The surface that carbonic anhydrase 3 offers here is chemically mixed: nonpolar side chains lie close to acidic and basic ones and to exposed backbone. A small helical binder has to satisfy all of these in a single pose. Nothing here was measured; the structures and the effects on binding are computed predictions.

The target sequence: MAKEWGYASHNGPEHWHELYPIAKGDNQSPIELHTKDIRHDPSLQPWSVSYDPGSAKTILNNGKTCRVVFDDTFDRSMLRGGPLSGPYRLRQFHLHWGSSDDHGSEHTVDGVKYAAELHLVHWNPKYNTFGEALKQPDGIAVVGIFLKIGREKGEFQILLDALDKIKTKGKEAPFNHFDPSCLFPACRDYWTYHGSFTTPPCEECIVWLLLKEPMTVSSDQMAKLRSLFASAENEPPVPLVGNWRPPQPIKGRVVRASFK

The starting minibinder: FDEAFLKFFSKEEQMEILEKLLGRLEERLKEVRDEQVELEYEEGDAPGANERKYKREMRRLQREERRLRRQIRRVKELIRELQ

Predicted structure:
Amino acid sequence: MAKEWGYASHNGPEHWHELYPIAKGDNQSPIELHTKDIRHDPSLQPWSVSYDPGSAKTILNNGKTCRVVFDDTFDRSMLRGGPLSGPYRLRQFHLHWGSSDDHGSEHTVDGVKYAAELHLVHWNPKYNTFGEALKQPDGIAVVGIFLKIGREKGEFQILLDALDKIKTKGKEAPFNHFDPSCLFPACRDYWTYHGSFTTPPCEECIVWLLLKEPMTVSSDQMAKLRSLFASAENEPPVPLVGNWRPPQPIKGRVVRASFK
Amino acid sequence: FDEAFLKFFSKEEQMEILEKLLGRLEERLKEVRDEQVELEYEEGDAPGANERKYKREMRRLQREERRLRRQIRRVKELIRELQ
Repeated sequence: MAKEWGYASHNGPEHWHELYPIAKGDNQSPIELHTKDIRHDPSLQPWSVSYDPGSAKTILNNGKTCRVVFDDTFDRSMLRGGPLSGPYRLRQFHLHWGSSDDHGSEHTVDGVKYAAELHLVHWNPKYNTFGEALKQPDGIAVVGIFLKIGREKGEFQILLDALDKIKTKGKEAPFNHFDPSCLFPACRDYWTYHGSFTTPPCEECIVWLLLKEPMTVSSDQMAKLRSLFASAENEPPVPLVGNWRPPQPIKGRVVRASFK
Repeated sequence: FDEAFLKFFSKEEQMEILEKLLGRLEERLKEVRDEQVELEYEEGDAPGANERKYKREMRRLQREERRLRRQIRRVKELIRELQ
């Protein structure tokens, strides 16, 4: 039987290279950010988004994360600016979280682990399809948002309320009329570097924009994410928790800051 | 490919045969890798559809990848021995 990747001890991040050799590549994500080593780059532009709430389609549990999928068949929801040379089209967002509030993020900042990390995945339509974009070093742009414990986030609760319909692996439900820009913190400061998807196939096609300011959510909101199952409905229950990859070697890459 | 037949060719002919074979194997490996990547993302965006097909196709592709990597390694070794 071929092994499937996951987050258990037998198929977790330390085993991914057995199926996906690029997992040991030179441009892997996530990384630990050491702020003393990050260079301010004054040529970096502000980033901006223009998202159509009507482009949201589906929320799903794929056994690895919860994901919201958007209509990306034309330019409805776009990311522009920052380190990017052109517009990128929103395809989906998803989350990574821990088994408790003291870990769960994939990127870390000066040793700090956040409770979760949200990824908004965009692709470069100059490459015509998402599949072609995956083959390019500038094919994908991901906006990463850290989640820390504090005051609840009302807009995040809209997502969490939908989880009741996707408790188990393989479930999906309509999820319409959602603008994920409502989740962005007020501060537009970011770090940027070249990396990879943080799950198999681990393709090294991503320009990362990591927002400096976290989004604040409550501990009760985090508990709702942990109520999902990685198992299917008629399987023995396995909680969907701890779905984060630890930091990978930076291997001489330079992280740039949009700010001083 | 049966490497025992290489001995019936000149060193120059053996190198040409091996370099052409390496090119074909590396091209096929790229195709197999691209199919795996596409299949993984399709499953990620539609997790309930065709899970049995996903597992079957991924297993097939992974076996083929392992075979191709062994063949490439052997061909590269043979090329090095001729140099």

The binder's second helix runs across the site, its third lies by the target's N-terminus, and a loop joins them. Each step modifies the current lead, initially this design, and is compared with it.

We begin with M58Q and R69L in the third helix, which according to the prediction make the binder no better or worse at holding the target. Position 58 only grazes target Y20 with either side chain, and L69 gives up a marginal contact with target P21. Both positions seem peripheral, and neither replacement is kept.

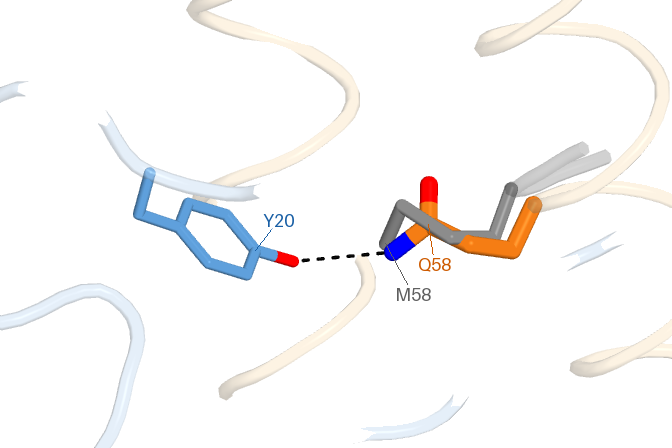
M58Q near target Y20, with the old side chain in gray, the new in orange and target residues in blue, as in all the close-ups. Throughout, dashed lines are the polar contacts of just the one model drawn; the text counts only contacts that most of the models share.

Next come R33A in the second helix and K55F, R59A and Q62E in the third. Predicted affinity falls sharply, and the variant cannot be placed reliably. In the current lead, K55 rests against target E4 and R59 against target A2, while R33 and Q62 make only glancing contacts. Removing positive charge near E4 may hurt, but the four effects cannot be separated.

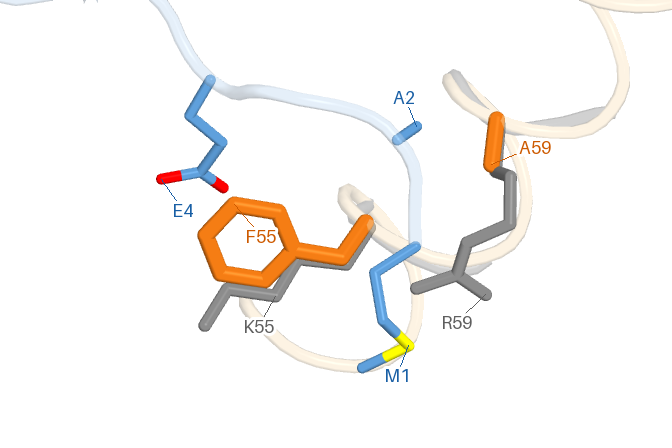
K55F and R59A laid onto the earlier design's pose, beside target M1, A2 and E4.

Introducing G44Q, late in the second helix, is predicted to raise binding. Glycine offers only a backbone hydrogen bond to target N62. Glutamine preserves it and reaches out to hydrogen-bond with the backbone of target P200. That added bond probably explains the gain, perhaps helped by glutamine's greater helix propensity. This becomes the current lead.

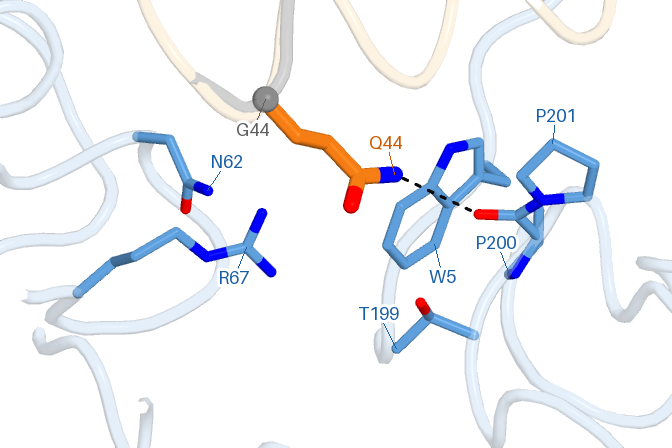
G44Q among target W5, N62, R67, T199, P200 and P201.

With R33K, E40G, D45E and K55S in place, the target is modelled as less well engaged than by the current lead. E45 maintains the salt bridges to target R67 and R91, so the trouble probably lies elsewhere. G40 loses the hydrogen bonds to target W5 and Y20, K33 the bond to the backbone of target L19, and S55 the salt bridge to target E4. Any of these could contribute.

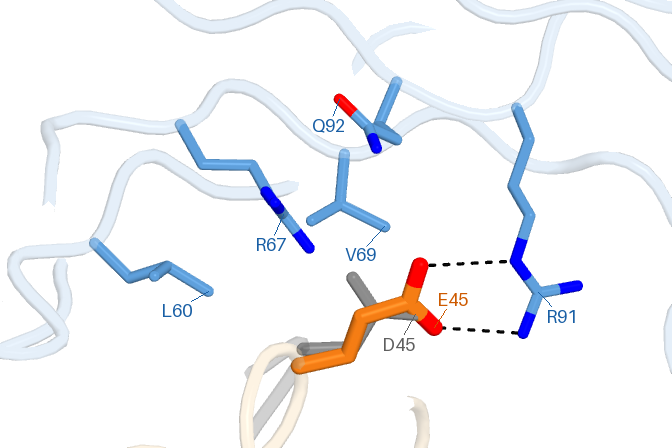
D45E beside target L60, R67, V69, R91 and Q92.

If V37Y, D45H, M58F and R69M are made, binding is likely to be far poorer, and no dependable pose emerges. Histidine, mostly neutral, cannot replace a carboxylate facing target R67 and R91, and tyrosine may crowd the space where V37 meets target P201 and E203. Both are suspects only.

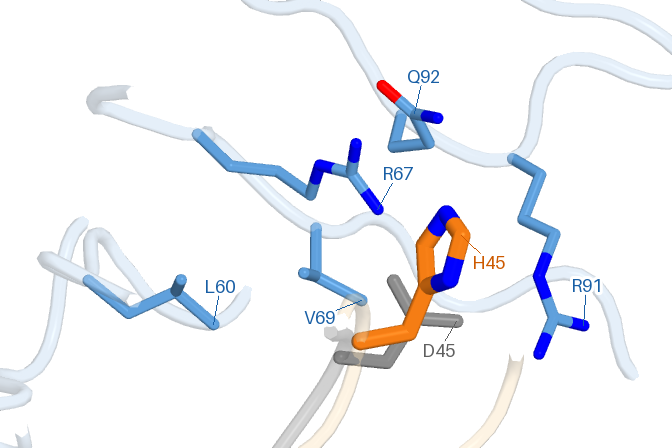
D45H laid onto the earlier design's pose, near target L60, R67, V69, R91 and Q92.

Following Y41L, Q44E, K55R and R59M, the binder is expected to bind more weakly. L41 still meets target F130 and L134, but not F197 or P201. E44 loses the bond to the target's P200 backbone, as one would expect of a carboxylate with no hydrogen to donate. R55 no longer pairs with target E4, while M59 keeps the arginine's contacts. The blame may well be shared.

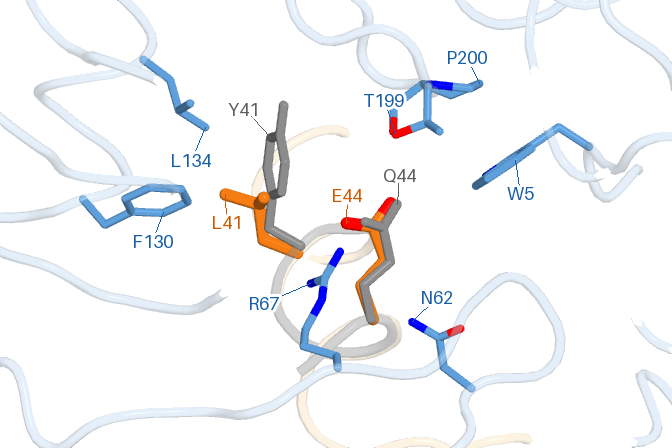
Q44E and Y41L with target W5, N62, R67, F130, L134, T199 and P200.

Y41K together with R59L makes the binder much worse at holding the target, according to the prediction, and leaves its placement uncertain. Y41 lies against target F130, L134, F197 and P201, a nonpolar patch where lysine would find no partner for its charge. R59L could also contribute.

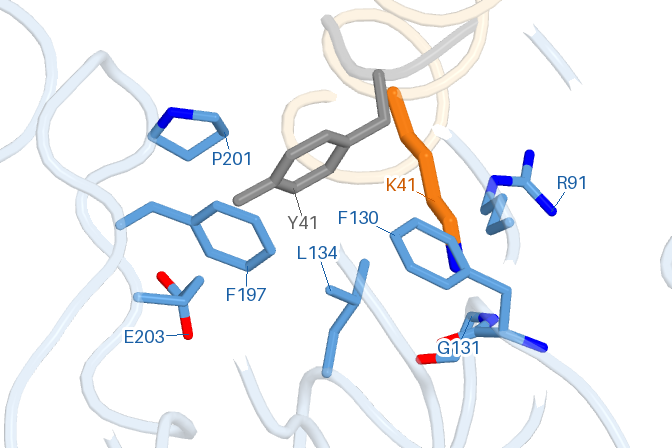
Y41K laid onto the earlier design's pose, near target F130, L134, F197 and P201.

For Y41R alone, predicted affinity drops steeply, again without a trustworthy pose. This time position 41 is isolated. I infer that the patch resists a positive charge, which would have to shed water to enter; the same would apply to lysine.

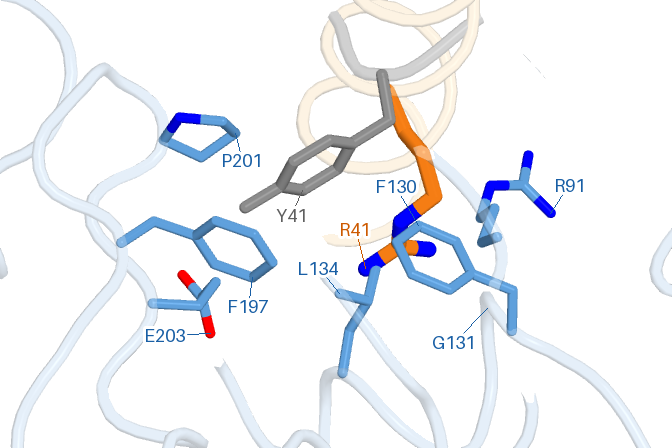
Y41R laid onto the earlier design's pose, facing target F130, L134, F197 and P201.

Introducing R33L and R59G, with P47V and G48R in the loop, is expected to lower binding. V47 trades target N62 for E172, while L33, R48 and G59 make no lasting contact. Elsewhere, binder E40 loses its hydrogen bond to target Y20, and binder E51 its salt bridge to target K169. The altered loop may shift both helices, though no replacement is isolated.

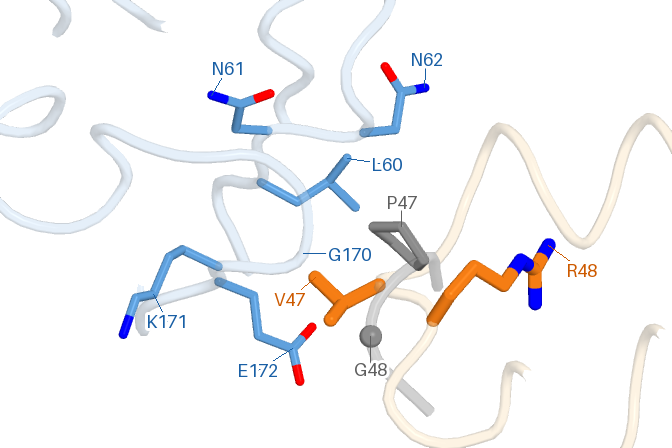
P47V and G48R beside target L60, N61, N62, G170, K171 and E172.

With E40L in place, the modelled binder engages the target less well than the current lead. Leucine lies against target Y20, P200 and P201, but cannot accept the hydrogen bonds that glutamate takes from target W5 and Y20. Binder E51 also parts from target K169. Nonpolar contact apparently does not repay those losses.

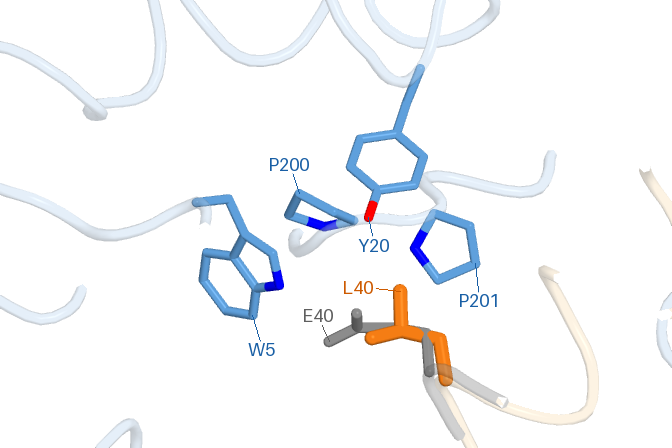
E40L among target W5, Y20, P200 and P201.

If Y41V and P47G are made, binding is likely to be better. Valine keeps target F130, L134 and P201 while giving up F197, and G47 only skims the surface that proline leaned on. Meanwhile, binder E40 gains contact with target Y20 and P200, and binder E38 with target G131. A smaller side chain and a more flexible loop may let the helix settle closer, although neither replacement can be credited alone. Both enter the current lead.

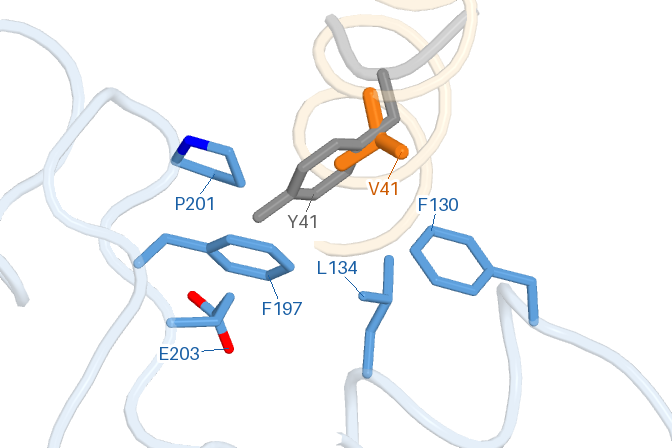
Y41V against target F130, L134, F197, P201 and E203.

Following E40T and V41Y, the computed binding is weaker. Tyrosine regains target F197, and binder Q44 adds a hydrogen bond to target T199. The shorter T40, however, still bonds to target Y20 but loses W5 and P200. That fits a need for glutamate's reach, though the restored ring may also cost something.

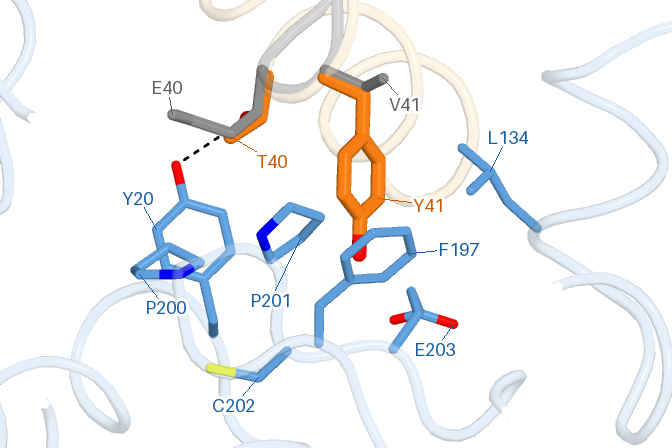
E40T and V41Y near target Y20, L134, F197, P200, P201 and E203.

According to the prediction, R59V leaves the binder holding the target about as well as before. Valine keeps the contact with target A2 and adds M1, so the arginine's charge seems dispensable. The current lead is unchanged.

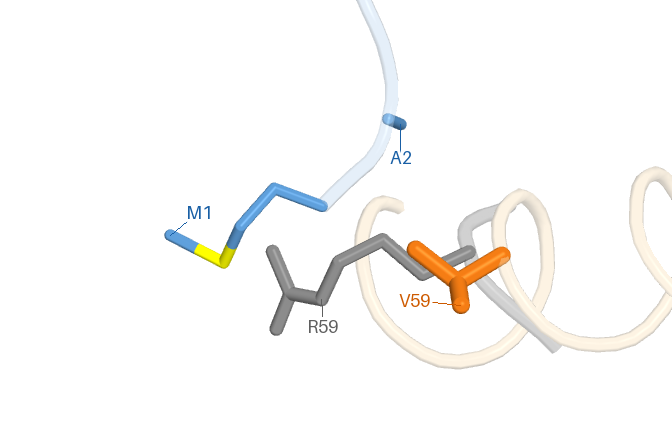
R59V beside target M1 and A2.

For V37H with G48L, predicted affinity goes down. Yet H37 adds contact with target Y20 and a hydrogen bond to target E203, and L48 forms a backbone hydrogen bond with target G170. Binder E43 does come near the like-charged target E4, but the contacts do not clearly explain the loss.

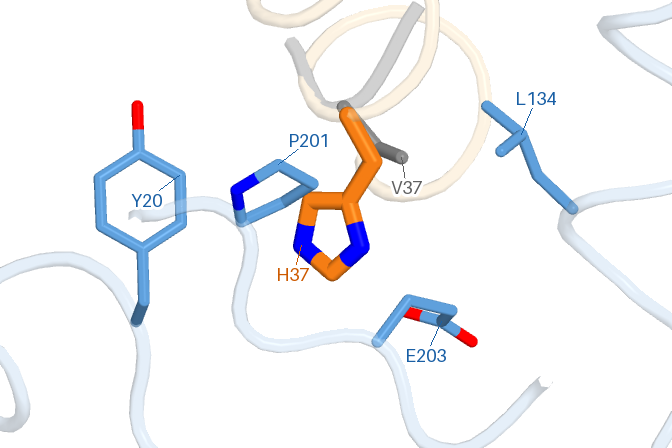
V37H among target Y20, L134, P201 and E203.

Introducing E19Q, R33M, V37I and R59F is predicted to raise binding. Isoleucine keeps target P201 and E203 and extends to Y20, while F59 covers target M1 and A2. Nearby, binder M58 settles against target A2, and binder Q62 hydrogen-bonds to the backbone of target K3. M33 gives up the bond to target L19, and Q19 stays clear of the target. Closer nonpolar packing is a plausible cause, though the credit cannot be divided. All four are kept.

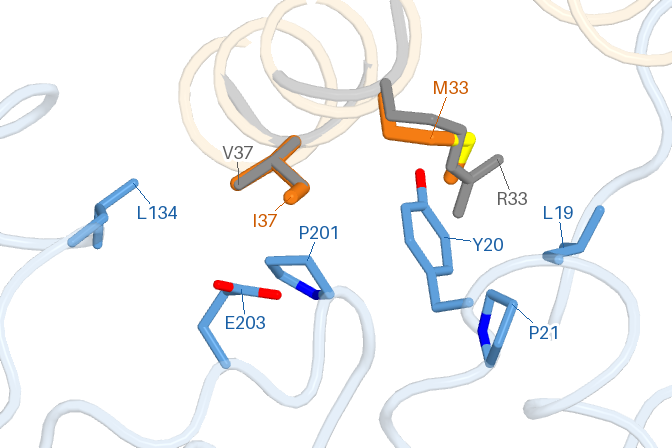
V37I and R33M near target L19, Y20, P21, L134, P201 and E203.

That design is the best of the run, with a confidently modelled interface and far better predicted binding than the start. It carries E19Q, R33M, V37I, Y41V, G44Q, P47G and R59F.

Its sequence: FDEAFLKFFSKEEQMEILQKLLGRLEERLKEVMDEQIELEVEEQDAGGANERKYKREMFRLQREERRLRRQIRRVKELIRELQ

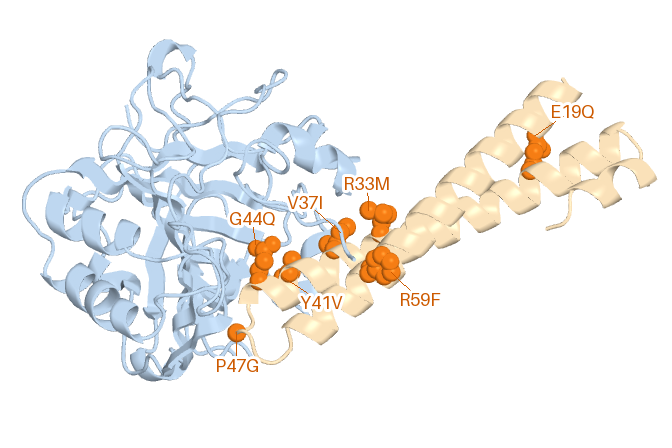
The final complex, target in pale blue and binder in pale orange, with side chains that differ from the start as orange spheres.

The predictions favor an interface carried by the binder's second helix. The clearest preferences are glutamate at 40, accepting hydrogen bonds from target W5 and Y20; glutamine at 44, donating one to the target's P200 backbone; and an uncharged, hydrophobic residue at 41, against target F130, L134 and P201. On less direct evidence, they favor a branched aliphatic residue at 37, an acid at 45 facing target R67 and R91, and glycines at 47 and 48. In the third helix, E51 and K55 pair with target K169 and E4, and position 59 accepts nonpolar side chains. They argue against a positive charge at 41, and against giving up the hydrogen bonds at 40 for nonpolar contact.